Nanobody variants against a bacterial thioredoxin-like protein

The target is a bacterial thioredoxin-like fold domain-containing protein: MKIQILGMGCSKCHILFNNTQAALQELGLPAELEKVEDFDRIAQAGVLQTPALRVDGKVILSGQTATVERLKSLLADCQSASSPSGNAQAKH

The starting nanobody, numbered sequentially along its chain, is: QLQLVESGGGLVQAGGSLRLSCTASGSTALEGWFRQGPGKEREFVAVIIVGSGKAYYVDSVKGRFTISRDNAKNTLYLQMNSLKSEDTAVYYCAAVREMGSEEQYWGKGTRVTVSS

The predicted pose of the binder on its target:
Amino acid sequence: MKIQILGMGCSKCHILFNNTQAALQELGLPAELEKVEDFDRIAQAGVLQTPALRVDGKVILSGQTATVERLKSLLADCQSASSPSGNAQAKH
Amino acid sequence: QLQLVESGGGLVQAGGSLRLSCTASGSTALEGWFRQGPGKEREFVAVIIVGSGKAYYVDSVKGRFTISRDNAKNTLYLQMNSLKSEDTAVYYCAAVREMGSEEQYWGKGTRVTVSS
């Protein structure tokens, strides 16, 4: 599981990153967590509003942060949807 | 306050072409196209960085769609070639005014129908 936090270092970006890290620890999930702060890479992902959470190439959240509990639920759903059945993007 | 006005949608035969336009009422940093097909969630199609002119596309449209701008007219375009029935959707213009913005603006959408 490869997780990316897309954003240019804003306070909401730090909150989303820290809460995602906490959620992974609480779930005991081995995942690769990366900050993506390069504007070209953020645009390439189809993200206009930051921060965004991207899991295995799919944007799950954009333009918002989330609580640790919400992130645990979202990440657990992504783990169960490792096949292509999870095509939906949760962006604004 | 930024307003985005799309045009150019319509009915087209499979294999045909359409060009969508989106005129912005003010300055932008990043502009893009999204679409929502019947019974589907809105999906990313293409984006252009206003300053550099770099463009990025979803894989399903690469080689068929081209995003571009006319800076003098403050108008965004999407040239859609080799259209398929799965390209049927309402197409939305979207923009942010600054890099890293938390506020995104949307147009009302323009309908594209691709018949077989």
């Amino acid at each position: 599981m490869k997780i990316q936090i897309l954003g240019m270092g804003c306070s909401k970006c730090h909150i989303l990153f820290n809460n995602t890290q906490a959620a992974l620890q609480e779930l005991g999930l081995p995942a690769e967590l990366e900050k993506v702060e390069d504007f070209d890479r953020i645009a390439q992902a189809g993200v206009l509003q930051t921060p965004a959470l991207r899991v295995d190439g799919k944007v799950i959240l954009s333009g918002q942060t989330a609580t640790v509990e919400r992130l645990k639920s979202l990440l657990a759903d992504c783990q169960s949807a490792s096949s292509p059945s999870g095509n939906a993007q949760a962006k604004h | 306050q930024l307003q985005l006005v799309e045009s150019g949608g319509g009915l087209v035969q499979a294999g045909g072409s359409l060009r969508l336009s989106c005129t912005a009422s003010g300055s932008t940093a990043l502009e893009g196209w999204f679409r929502q097909g019947p019974g589907k969630e809105r999906e990313f199609v293409a984006v252009i960085i206003v300053g550099s002119g770099k463009a990025y596309y979803v894989d399903s449209v690469k080689g068929r769609f081209t995003i571009s701008r006319d800076n003098a007219k403050n108008t965004l375009y999407l040239q859609m070639n080799s259209l398929k029935s799965e390209d049927t959707a309402v197409y939305y213009c979207a923009a942010v005014r600054e890099m890293g913005s938390e506020e995104q603006y949307w147009g009302k959408g323009t309908r594209v129908t691709v018949s077989s």

All structures and effects on binding described here are computed, not measured.

The first candidate changes L to H at position 30 of the binder, where the leucine rests against target F39 and L48. Predicted affinity decreases, and the starting design remains the template, the best design so far and the basis for the next change. The variant has no reliable placement on the target, but a polar imidazole is plausibly a poor partner for these hydrophobic side chains.

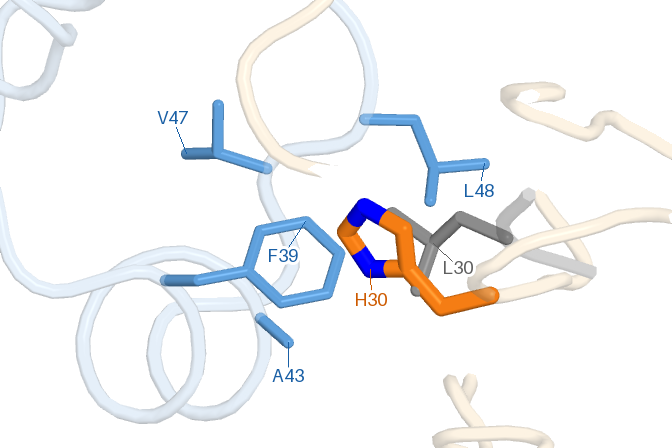
L to H at binder position 30, with the old side chain gray, the new one orange, and target F39, A43, V47 and L48 blue. Here and below, any dashes link polar atoms that lie close in one sampled model; the text counts only contacts that most of the models share.

The second candidate combines L to Y at position 30, V to Y at position 96 and G to L at position 100. Binder L30 touches target F39 and L48, V96 also meets L48, and G100 only grazes target M8 and T50. The combination is predicted to impair binding. Its bound arrangement is uncertain. Every change adds bulk, so crowding is possible, though none can be blamed individually.

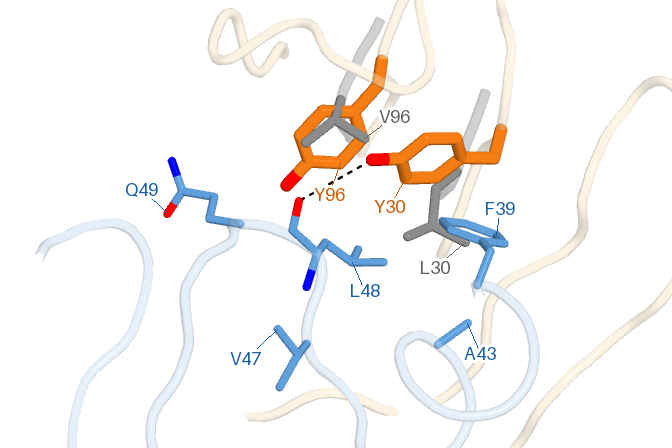
L to Y at position 30 and V to Y at position 96, near target F39, L48 and Q49.

The third candidate changes K to R at position 54, whose lysine forms a salt bridge with D40 on a target helix. Predicted affinity is about the same, and the template keeps lysine. Arginine preserves the bridge, and binder Y56 picks up a hydrogen bond to the same aspartate. Either positive side chain appears to serve.

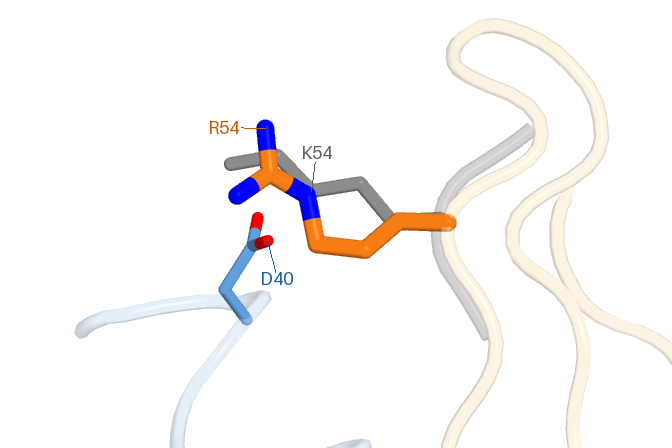
K to R at position 54, beside target D40.

The fourth candidate changes L to Y at position 30, V to T at position 96 and E to S at position 102. Binder L30 lies against target F39 and L48, and V96 against L48. Binder E102 packs and forms a salt bridge with target K12, while its backbone hydrogen bonds to target Q49. This candidate is predicted to bind more tightly and becomes the template.

Y30 keeps the leucine's partners, reaches target A43 and V47, and hydrogen bonds to the backbone of that valine. T96 still touches target L48, and S102 retains the Q49 bond while giving up K12. Elsewhere, binder F44 meets target A45, the G100 backbone bonds to target T50, and Q104 bonds to target Q49. The tyrosine's longer reach is a likely contributor, although this comparison cannot separate the three changes.

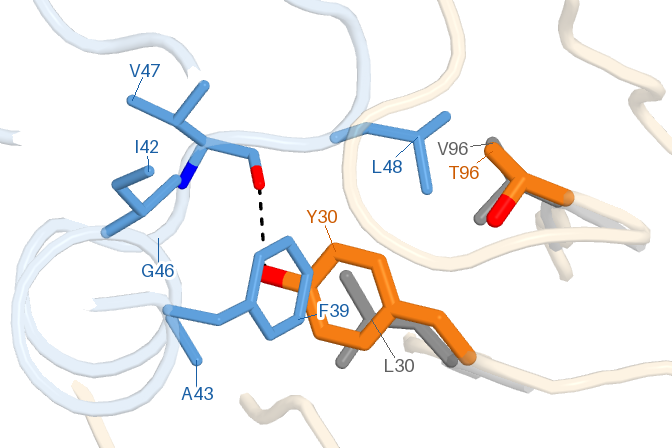
L to Y at position 30 and V to T at position 96, with target F39, A43, V47 and L48.

The fifth candidate changes Y to F at position 56. In the template, this tyrosine hydrogen bonds to target D40 and lies on the helical residues A43 and Q44. Removing the hydroxyl is expected to enhance affinity, and F56 is carried forward. The phenyl ring packs against D40, A43 and Q44. The lost hydrogen bond may have been worth less than the cost of drawing the hydroxyl out of water.

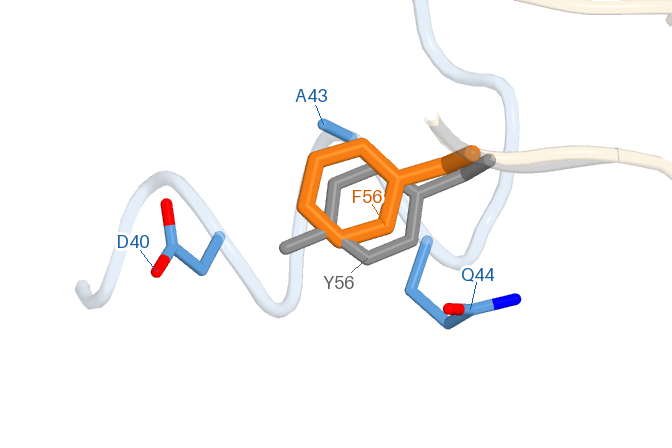
Y to F at position 56, against target D40, A43 and Q44.

The sixth candidate changes Q to R at position 104, where glutamine contacts the target loop residues L48 and Q49 and hydrogen bonds to the latter. Predicted affinity decreases sharply. Arginine makes the same contacts, so these do not explain the loss. Its greater size or its charge may be hard to accommodate beside the loop.

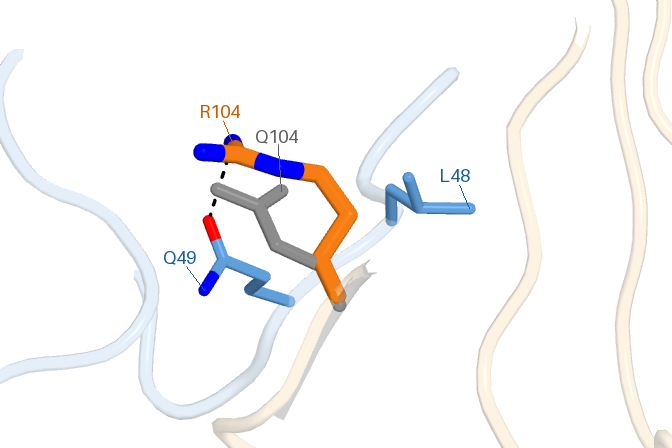
Q to R at position 104, next to target L48 and Q49.

The seventh candidate changes Y to L at position 30, restoring the starting residue. The tyrosine spans target F39, A43, V47 and L48 and bonds to the V47 backbone. The reversion is expected to hurt binding greatly. Leucine reaches only F39 and L48. Binder I49 gains contact with target D40 and A43, but binder F44 leaves target A45, and binder A94 and W106 leave target L48. This isolated change suggests that tyrosine both fills the space between target helix and loop and helps seat the surrounding interface.

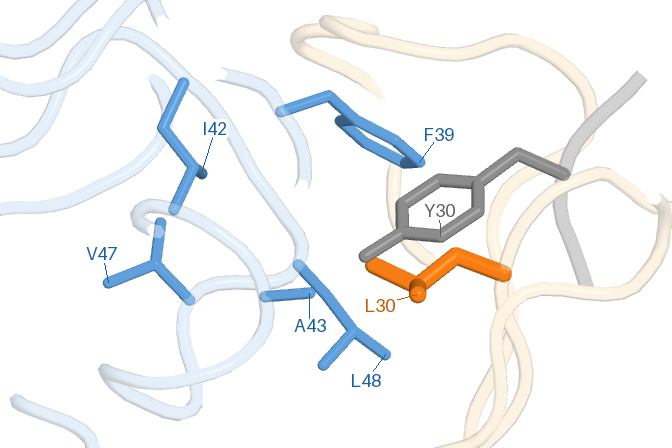
Y to L at position 30, among target F39, I42, A43, V47 and L48.

The eighth candidate changes G to D at position 100, a glycine in the binder's third antigen-binding loop whose backbone hydrogen bonds to target T50. The variant is predicted to bind more weakly, so glycine stays. Aspartate touches target M8 and hydrogen bonds to its backbone and to T50, while binder A94 and W106 lose target L48. The new bonds may not repay the lost packing and the cost of partly burying a charge.

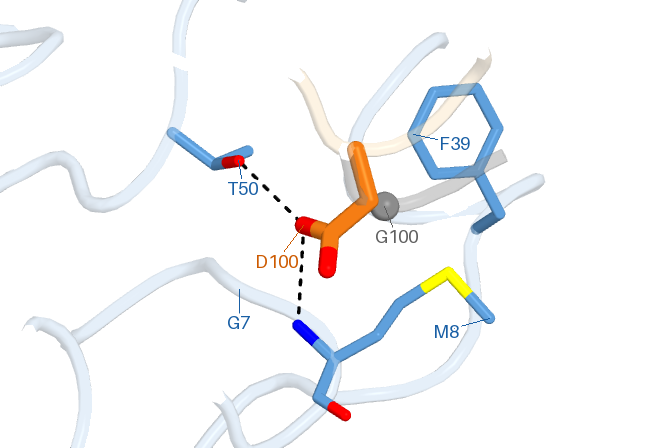
G to D at position 100, with target G7, M8, F39 and T50.

The ninth candidate joins Y to L at position 30, F to Y at position 56 and G to D at position 100. Binder Y30 covers target F39, A43, V47 and L48, F56 rests on target D40, A43 and Q44, and G100 bonds to target T50. Together the changes are expected to reduce affinity severely. No dependable complex emerges, but each substitution is unfavorable in its own comparison, so their costs probably accumulate.

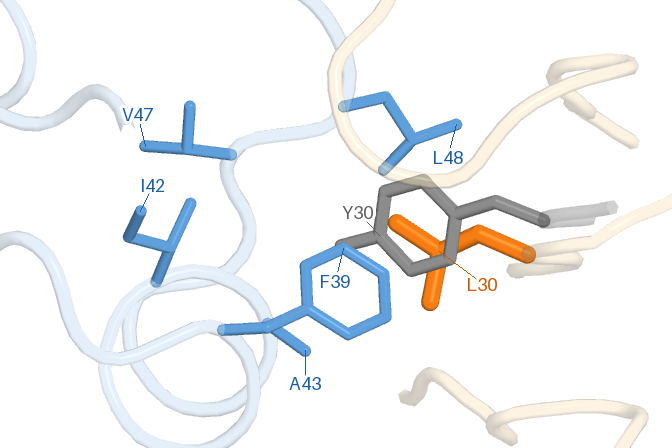
Y to L at position 30, shown with target F39, A43, V47 and L48.

The tenth candidate changes Q to H at position 104, replacing the glutamine that lies on target L48 and bonds to Q49. This is predicted to impair binding substantially. The variant's contacts cannot be assigned with confidence. A rigid ring may fit poorly where a flexible side chain can bend away from the target loop.

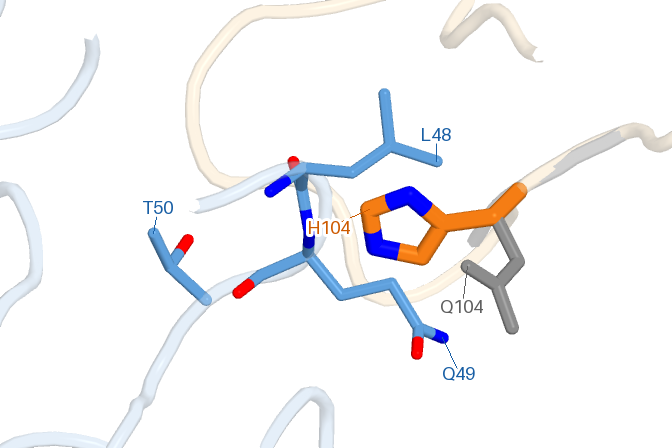
Q to H at position 104, overlaid on the template's pose beside target L48, Q49 and T50.

The eleventh candidate changes S to K at position 101, where the binder's backbone hydrogen bonds to the backbone of target T50. A large decrease in predicted affinity follows. Lysine hardly reaches T50, and binder F44 and A94 lose target A45 and L48, respectively. The long, charged side chain probably keeps the two backbones from pairing closely.

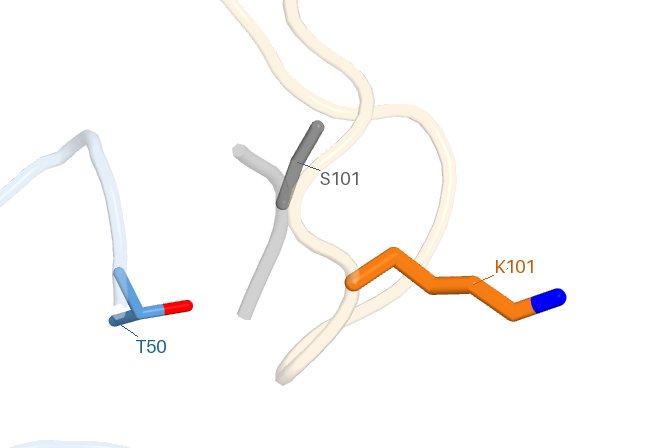
S to K at position 101, near target T50.

The twelfth candidate changes I to F at position 49, M to F at position 99 and G to D at position 100. Binder I49 and M99 both touch target F39, and G100 bonds to target T50. The set is predicted to bind far more weakly, and its position on the target is unresolved. D100 is already unfavorable alone. The added rings might also crowd F39, but their separate effects are unknown.

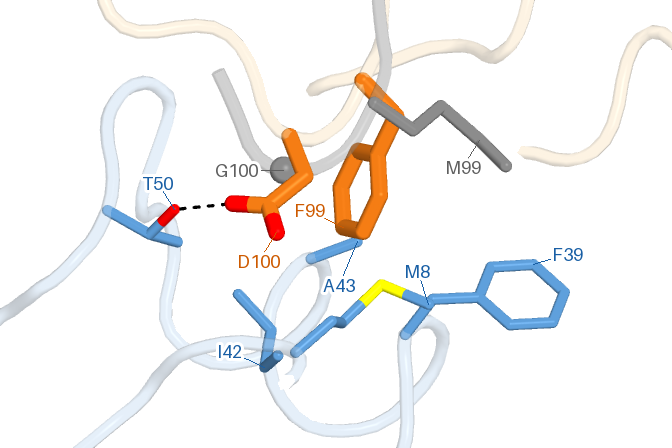
G to D at position 100 and M to F at position 99, with target M8, F39 and T50.

The thirteenth candidate changes Y to I at position 30, removing the ring that contacts target F39, A43, V47 and L48. Predicted affinity decreases steeply. There is no trustworthy structure to inspect, but isoleucine, like leucine, lacks both the reach and the hydroxyl of tyrosine. Hydrophobicity alone seems insufficient here.

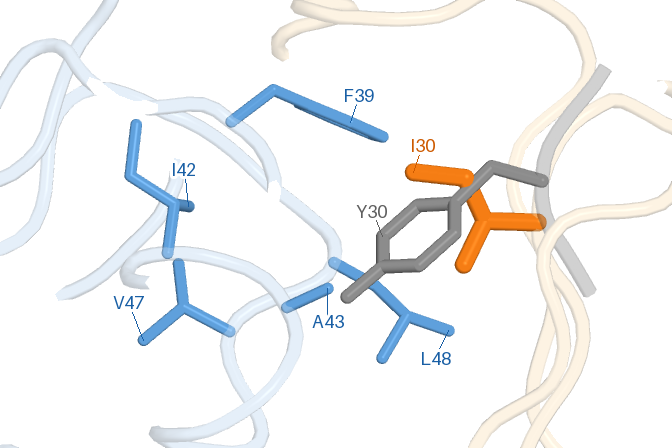
Y to I at position 30, among target F39, I42, A43, V47 and L48.

The fourteenth candidate combines Y to F at position 30, F to Y at position 56 and T to E at position 96. Binder Y30 bonds to the backbone of target V47, F56 lies along the target helix, and T96 touches target L48. These changes are expected to hurt binding badly, and the new contacts are uncertain. F30 cannot make the side-chain hydrogen bond, Y56 undoes an earlier gain, and E96 would put a charge beside a leucine. Any of these could contribute, so the value of the Y30 hydroxyl is not isolated.

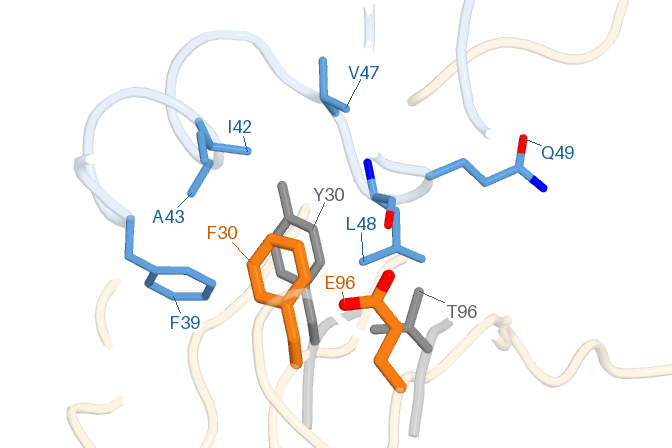
Y to F at position 30 and T to E at position 96, near target F39, V47, L48 and Q49.

The fifteenth candidate changes Q to A at position 104, where glutamine contacts target L48 and Q49 and hydrogen bonds to Q49. Predicted affinity increases greatly, and this candidate becomes the template. Alanine still touches both residues, although the hydrogen bond is gone and binder F44 loses target A45. Taken with arginine and histidine, the result suggests a tight space in which a methyl group packs well without the cost of confining a larger polar side chain.

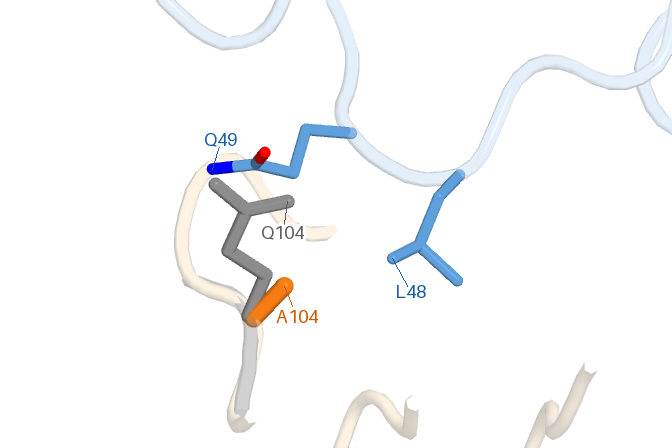
Q to A at position 104, beside target L48 and Q49.

The sixteenth candidate changes S to Y at position 102. In this template, the serine hydrogen bonds to target K12, touches target G63, and bonds through its backbone to target Q49 and T50. Predicted affinity is essentially unchanged, and serine is retained. Tyrosine packs against target K12, P51, G63 and Q64 and keeps the Q49 bond, but loses the bonds to K12 and T50. Broader packing appears to offset the lost polar contacts.

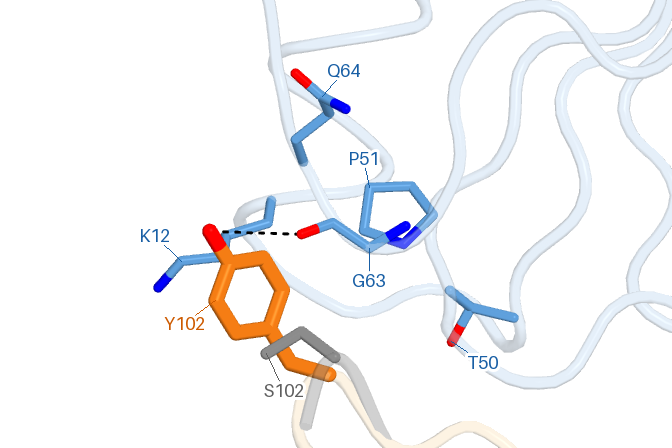
S to Y at position 102, with target K12, T50, P51, G63 and Q64.

The seventeenth candidate changes Y to L at position 30, E to D at position 98 and S to T at position 102. Binder Y30 bridges the target helix and loop, E98 has no lasting target contact, and S102 engages target K12, Q49, T50 and G63. The variant is predicted to bind much more weakly. L30 touches only target F39 and L48, D98 still has no steady partner, and T102 keeps just the backbone bond to Q49. Binder I49 again gains target D40 and A43. Losing Y30 could account for the result, leaving the other two effects unclear.

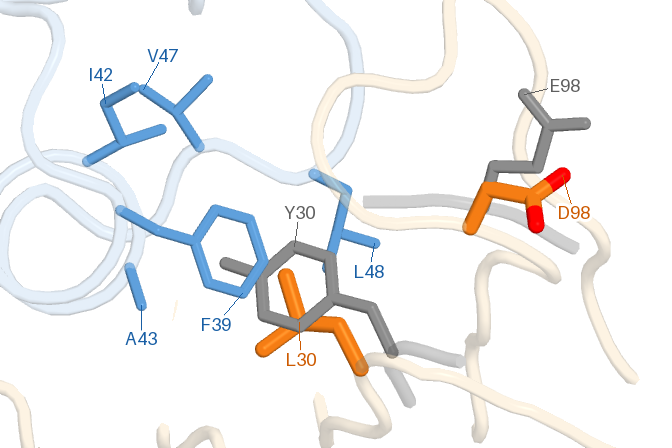
Y to L at position 30 and E to D at position 98, with target F39, A43, V47 and L48.

The best design overall is the fifteenth candidate, which is predicted to bind far more tightly than the start. It carries L to Y at position 30, Y to F at position 56, V to T at position 96, E to S at position 102 and Q to A at position 104, and its interface is modelled with confidence.

Its sequence is: QLQLVESGGGLVQAGGSLRLSCTASGSTAYEGWFRQGPGKEREFVAVIIVGSGKAFYVDSVKGRFTISRDNAKNTLYLQMNSLKSEDTAVYYCAATREMGSSEAYWGKGTRVTVSS

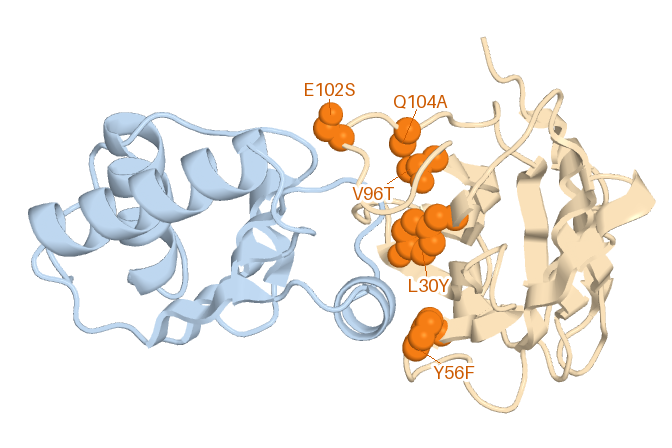
The whole final complex, with the target pale blue, the binder pale orange and the side chains that differ from the start as orange spheres.

The predictions favor a binder that covers the target's helical face at F39 and A43 together with the adjoining loop from V47 to T50. The clearest preferences are tyrosine at binder position 30, packing across helix and loop while bonding to the target backbone, and a small alanine at 104 against target L48 and Q49. Phenylalanine is preferred to tyrosine at 56, and either lysine or arginine at 54 pairs with target D40. In the best design, binder I49 and M99 flank target F39, while binder F34, A94, T96 and W106 surround target L48, though none of these is varied alone.

Binder positions 100 to 102 hold target Q49 and T50 mainly through backbone hydrogen bonds. Here the predictions favor glycine at 100 and serine at 101, and accept serine or tyrosine at 102. They argue against leucine, isoleucine or histidine at 30, arginine or histidine at 104, aspartate at 100 and lysine at 101. They also caution against valuing every hydrogen bond, since at both 56 and 104 predicted affinity increases when a side chain gives one up and keeps its packing.